# Side-chain replacements in a nanobody against tubulin-specific chaperone A

## The starting design

The starting design was a 123-residue nanobody modelled against a helical surface of tubulin-specific chaperone A from Cantharellales, possibly a single domain of that protein.

Target sequence: MSQHDIDNVRRQMKIKTGSVKRLWKEHNLYRQEALQLKVKHDKLVADGADEYDIKNAKKIWDEGEKMISDSENRLAKAIIELRELVVR

Starting nanobody: QVQLQESGGGLVQAGGSLRVSCAASGRTSDISVMAWFRQAPGKEREFLAAMGLADRARYGDSVRGRFTISRDYAKNSVDLQLDGLRPEDTAVYYCAAKEKGFRFGREEVYDYWGQGTQVTVSS

All structures and binding outcomes described here were computed by structure prediction rather than measured. Residues are numbered sequentially along each chain, without an antibody numbering scheme.

In CDR1, S29 made a backbone hydrogen bond to target K25. In CDR2, L53 lay against target R22, K25 and E26, A54 rested on target L23, and D55 and R56 formed salt bridges with target R22 and D70, respectively. Framework Y73 also touched target R22. In CDR3, F102 nestled among target Y30, E33, L37, E63, G64 and M67, while R103 paired with target E63. Each candidate was built on and compared with the baseline, the best design up to that point.

## S32P, K100T and G101V

When S32P, K100T and G101V were introduced, the predicted verdict was a large improvement. P32 settled onto target L29, which serine had only grazed, and T100 made closer contact with target E33 than lysine had. V101 kept glycine's backbone hydrogen bond to target E33 and added packing against L29, Y30 and E33. Covering this partly nonpolar surface plausibly outweighed the loss of R103's salt bridge. All three replacements entered the baseline.

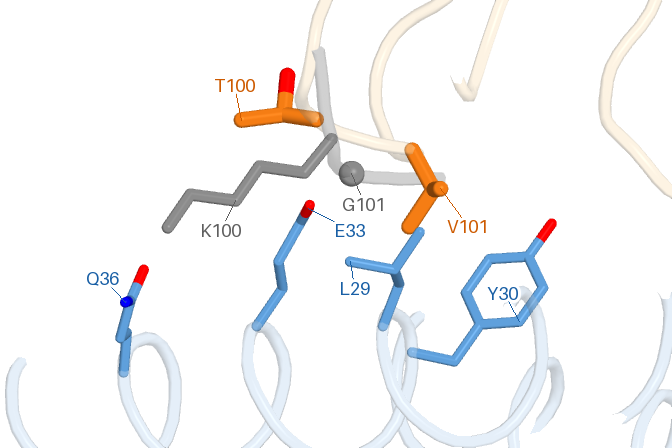
G101V and K100T near target L29, Y30, E33 and Q36, with old side chains in gray, new ones in orange and target residues in blue. Throughout, dashed lines are the polar contacts of just the one model drawn; the text goes by what most predictions agree on, which may be fewer bonds.

## P32I and L53V

The P32I and L53V variant was predicted to be a far weaker binder than the baseline. The model could not place it reliably, so no new contacts could be read. Both replacements disturbed residues that had packed against the target, and their effects could not be separated.

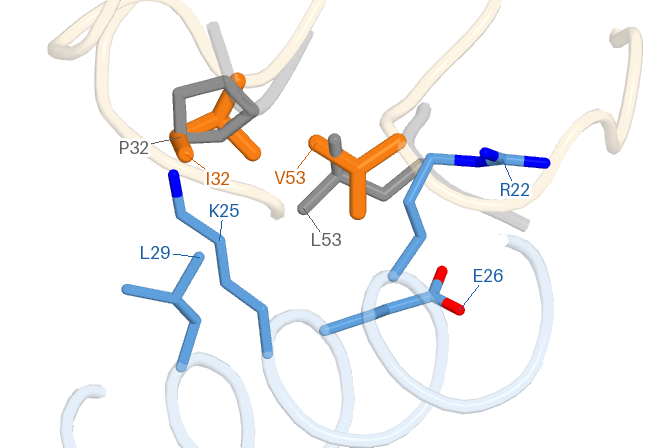
L53V and P32I with target R22, K25, E26 and L29.

## S29E

Applied to the baseline, S29E was essentially neutral for predicted binding. Glutamate offered a charge complementary to target K25 but, like serine, only brushed it. The baseline kept S29.

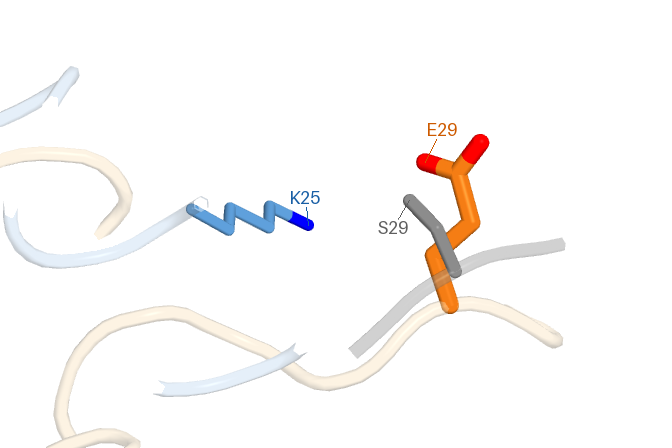
S29E beside target K25.

## L53G and A54S

With L53G and A54S, predicted binding weakened sharply. G53 kept a backbone hydrogen bond to target R22 but had no side chain to cover R22, K25 and E26. S54 still touched target L23, while D55 lost its salt bridge. Removing the leucine was a likely cause, although serine may have contributed.

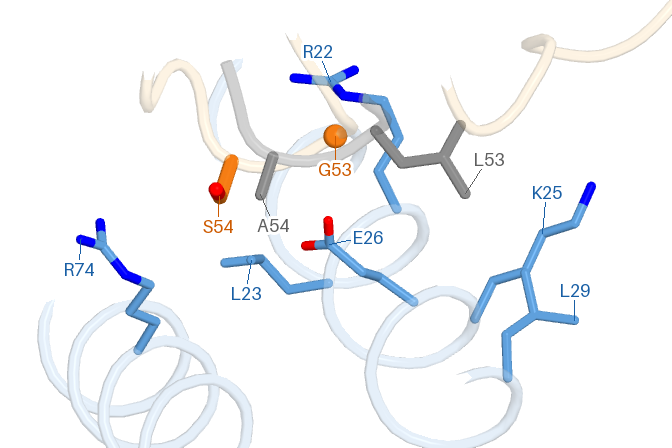
L53G and A54S with target R22, L23, K25, E26 and R74.

## S29D and V109G

Set against the baseline, the S29D and V109G variant was superior in predicted binding. D29 formed a salt bridge with target K25, suggesting that the shorter acid suited a geometry that glutamate had not. Position 109 in CDR3 made no lasting target contact before or after, but an indirect effect remained possible, since F102 shifted from target Y30 toward I60 and E63. Both replacements were carried forward.

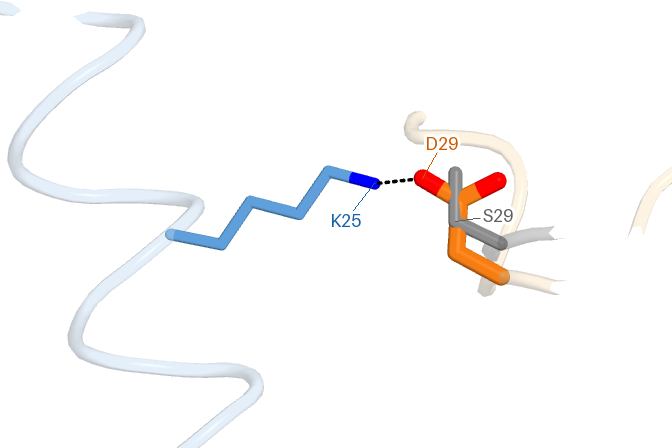
S29D beside target K25.

## A54G and R103V

The model indicated that A54G and R103V together would compromise binding. G54 made a backbone hydrogen bond to target R74 but gave up alanine's contact with L23. R103 had regained its salt bridge to target E63 in this baseline, and uncharged valine made no stable contact. Either loss could have mattered.

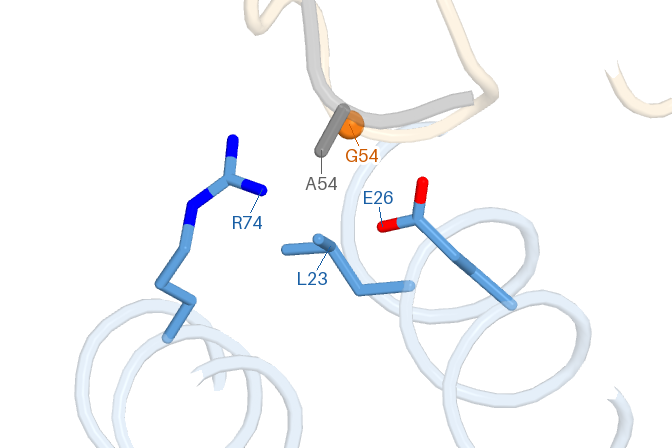
A54G with target L23, E26 and R74.

## L53D, V101Y and F102L

For L53D, V101Y and F102L, the computed verdict was severe impairment. No dependable binding arrangement emerged. Three hydrophobic residues that had packed on the target changed in charge or size at once, so none could be singled out.

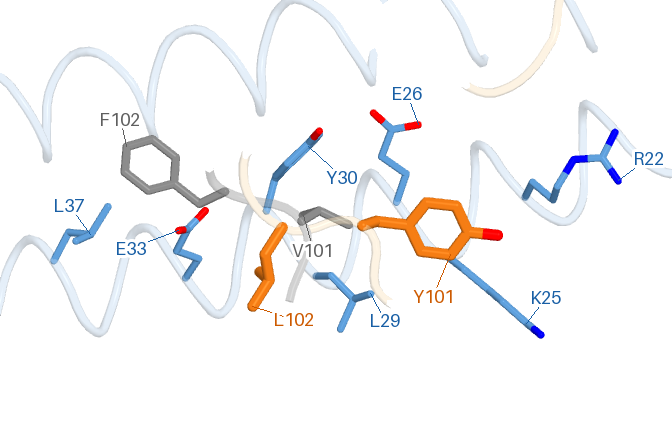
F102L and V101Y with target residues including L29, Y30, E33 and L37.

## P32A and F102L

The P32A and F102L variant was expected to bind more weakly than the baseline. Alanine scarcely reached target L29, and D29 lost its salt bridge. L102 touched target Y30, E63, G64 and M67 but left L37 and I60. The smaller side chains may have fitted these nonpolar patches less well.

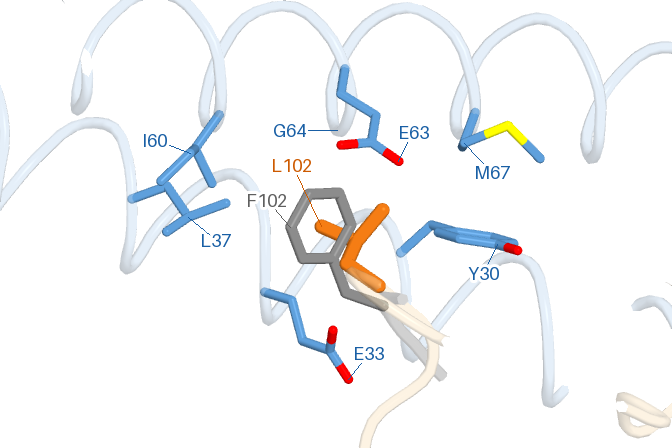
F102L among target Y30, E33, L37, I60, E63, G64 and M67.

## V101G

Applied alone, V101G disfavored predicted binding. Restoring glycine preserved the backbone hydrogen bond to target E33 but removed the packing on L29 and Y30 and the bond to Y30. This reversal isolated a benefit of valine, probably from covering those two target side chains.

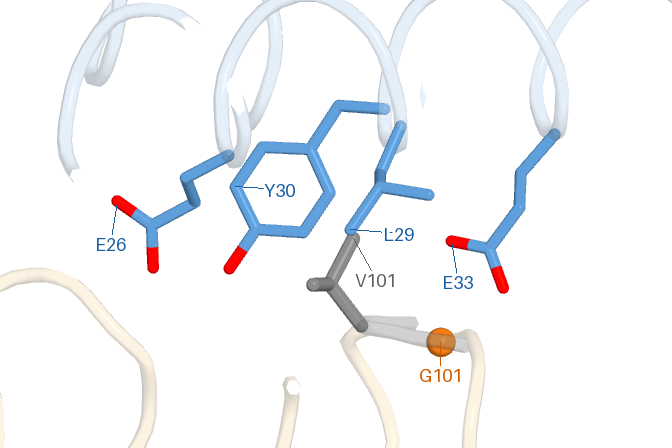
V101G with target E26, L29, Y30 and E33.

## A54E

With A54E, modelled binding weakened. Glutamate kept the contact with target L23, reached S19 and formed a salt bridge with R22, so the contacts did not explain the decline. One possibility was the cost of stripping water from a charged group beside a leucine.

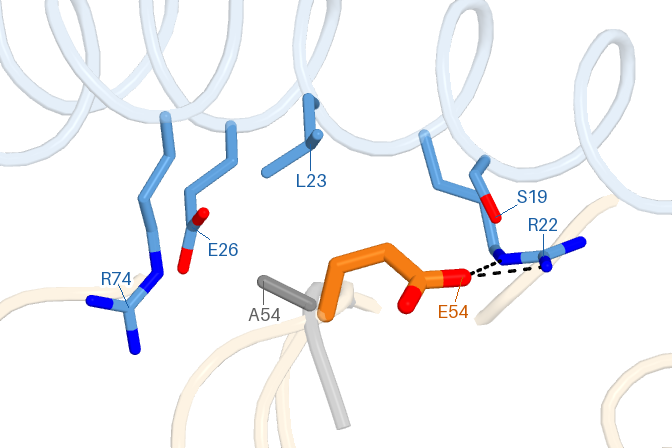
A54E with target S19, R22, L23, E26 and R74.

## D29T, L53I and F102H

The variant carrying D29T, L53I and F102H was about indistinguishable from the baseline in predicted binding. T29 lost the salt bridge, while I53 still covered target K25 and E26. H102 retained target L37 and added a hydrogen bond to E33, and A54 gained contacts with target R22, E26 and R74. Gains may have offset losses; the baseline was retained.

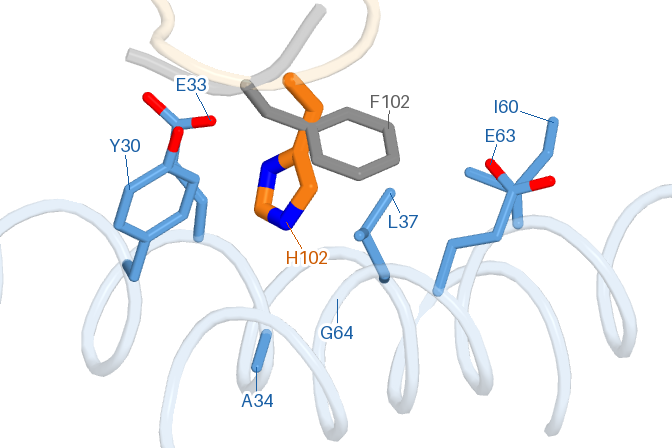
F102H with target residues including Y30, E33, L37 and I60.

## D29P and F102I

Making D29P and F102I would, by the prediction, compromise binding. Proline could not pair with target K25. I102 still packed broadly, exchanging target I60 for Y30 and E33. The missing salt bridge, a constrained CDR1 backbone or the loss of the flat ring could each have contributed.

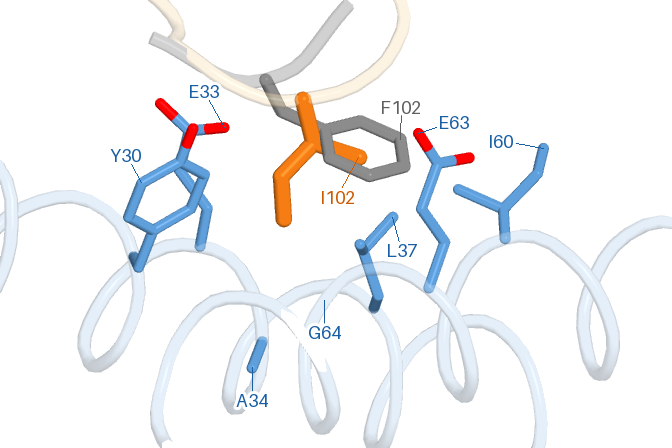
F102I among target Y30, E33, L37, I60, E63 and G64.

## A57T

When A57T was introduced, the predicted verdict was improvement. Neither residue at this CDR2 position made a persistent target contact, but neighboring R56 gained a salt bridge with target E26 and packing on M67. The branched threonine may have favored a loop shape that presented the arginine better. T57 joined the baseline.

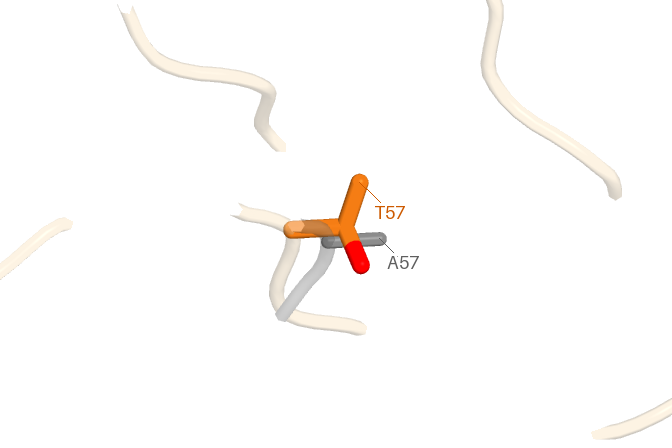
A57T, with no target residue near enough to be drawn.

## L53D

The L53D variant was a weaker predicted binder than the baseline. Aspartate kept the backbone hydrogen bond to target R22 but lost the packing on R22, K25 and E26, and D29's salt bridge also disappeared. Despite its two basic residues, this patch appeared to prefer a sizeable hydrophobic partner for its aliphatic stems.

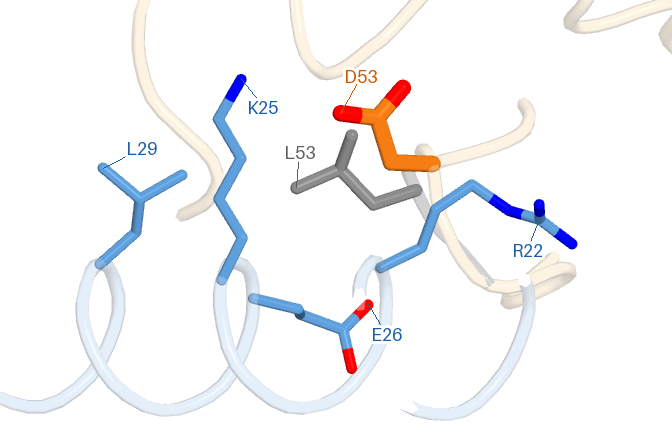
L53D with target R22, K25, E26 and L29.

## T100V and R103K

Applied together, T100V and R103K strongly disfavored predicted binding. V100 still touched target E33, though without threonine's hydroxyl. K103 kept a positive charge but only skimmed target I60 and E63, losing the salt bridge. Arginine's reach and broad charged group may have mattered, although the valine could not be excluded as a cause.

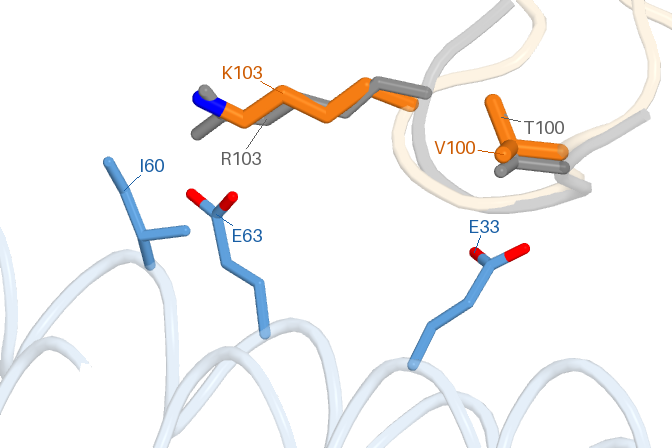
R103K and T100V with target E33, I60 and E63.

## D29E and F102Y

With D29E and F102Y, computed binding weakened. Glutamate again failed to pair with target K25. Y102 retained target L37 and I60 and formed a hydrogen bond to E63, but no longer packed on E63 and G64. The added hydroxyl may have displaced the ring, compounding the lost salt bridge.

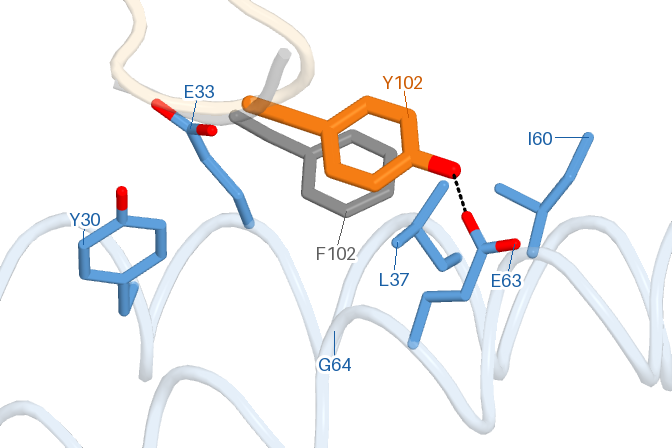
F102Y among target Y30, E33, L37, I60, E63 and G64.

## T100G

Compared with the baseline, the T100G variant was inferior in predicted binding. Glycine hardly met target E33, and F102 lost its backbone hydrogen bond to that residue while moving away from target I60 and E63. Threonine therefore seemed both to supply contact and to steady CDR3.

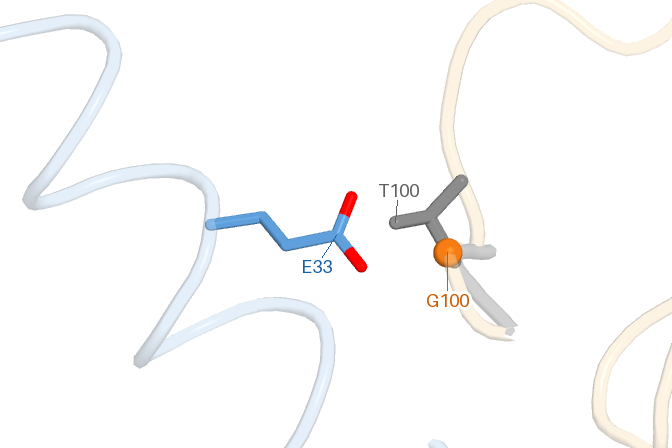
T100G beside target E33.

## R56I and T100R

The model suggested that R56I and T100R would greatly compromise binding. I56 kept contact with target R74 and removed the like-charge pairing there, but forfeited salt bridges to E26 and D70 and packing on M67. R100 gained a salt bridge with target E33, while V101 and F102 rearranged their contacts. The new ion pair apparently did not compensate.

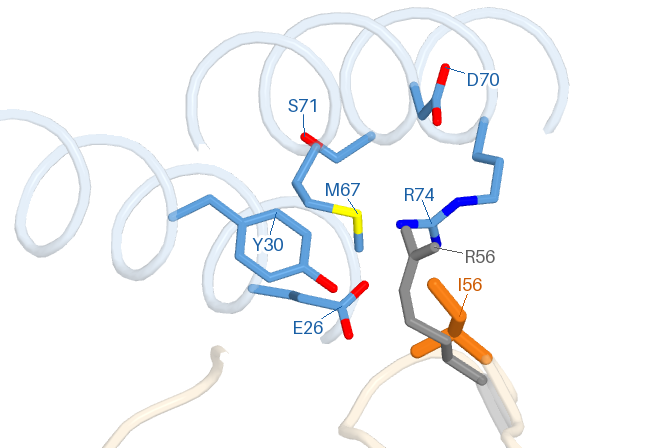
R56I with target E26, Y30, M67, D70, S71 and R74.

## What the target wants from a binder

The best design carried S29D, S32P, A57T, K100T, G101V and V109G. Its interface was modelled with confidence, and its predicted binding was far better than that of the starting design.

Final nanobody: QVQLQESGGGLVQAGGSLRVSCAASGRTDDIPVMAWFRQAPGKEREFLAAMGLADRTRYGDSVRGRFTISRDYAKNSVDLQLDGLRPEDTAVYYCAAKETVFRFGREEGYDYWGQGTQVTVSS

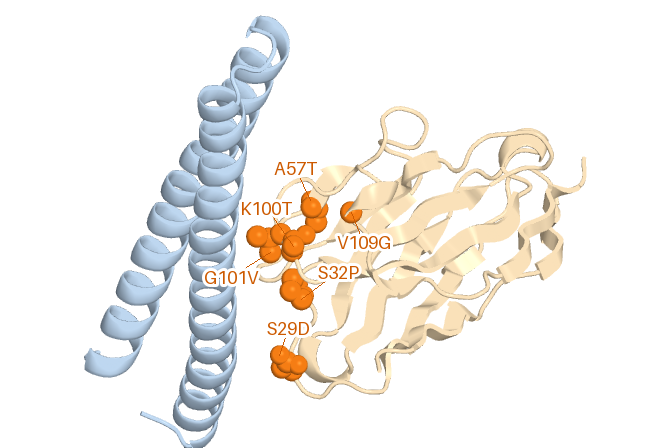
The final complex, with the target in pale blue, the binder in pale orange and side chains that differ from the start as orange spheres.

The predictions favored a hydrophobic center: binder P32 and V101 over target L29, with V101 also covering Y30, L53 across target R22, K25 and E26, and F102 against target L37, I60, E63 and G64. I53 and H102 were tolerated in one combined candidate. Small side chains suited A54 beside target L23 and T100 beside target E33, while T57 appeared to help indirectly.

Around this center, the predictions favored well-placed charges: binder D29 for target K25, R56 for target E26 and D70, and R103 for target E63, although these were only tested alongside other replacements. They argued against glycine at binder positions 100 and 101, aspartate at 53 and glutamate at 54. Neither conserving a charge nor adding a salt bridge was enough to ensure good predicted binding.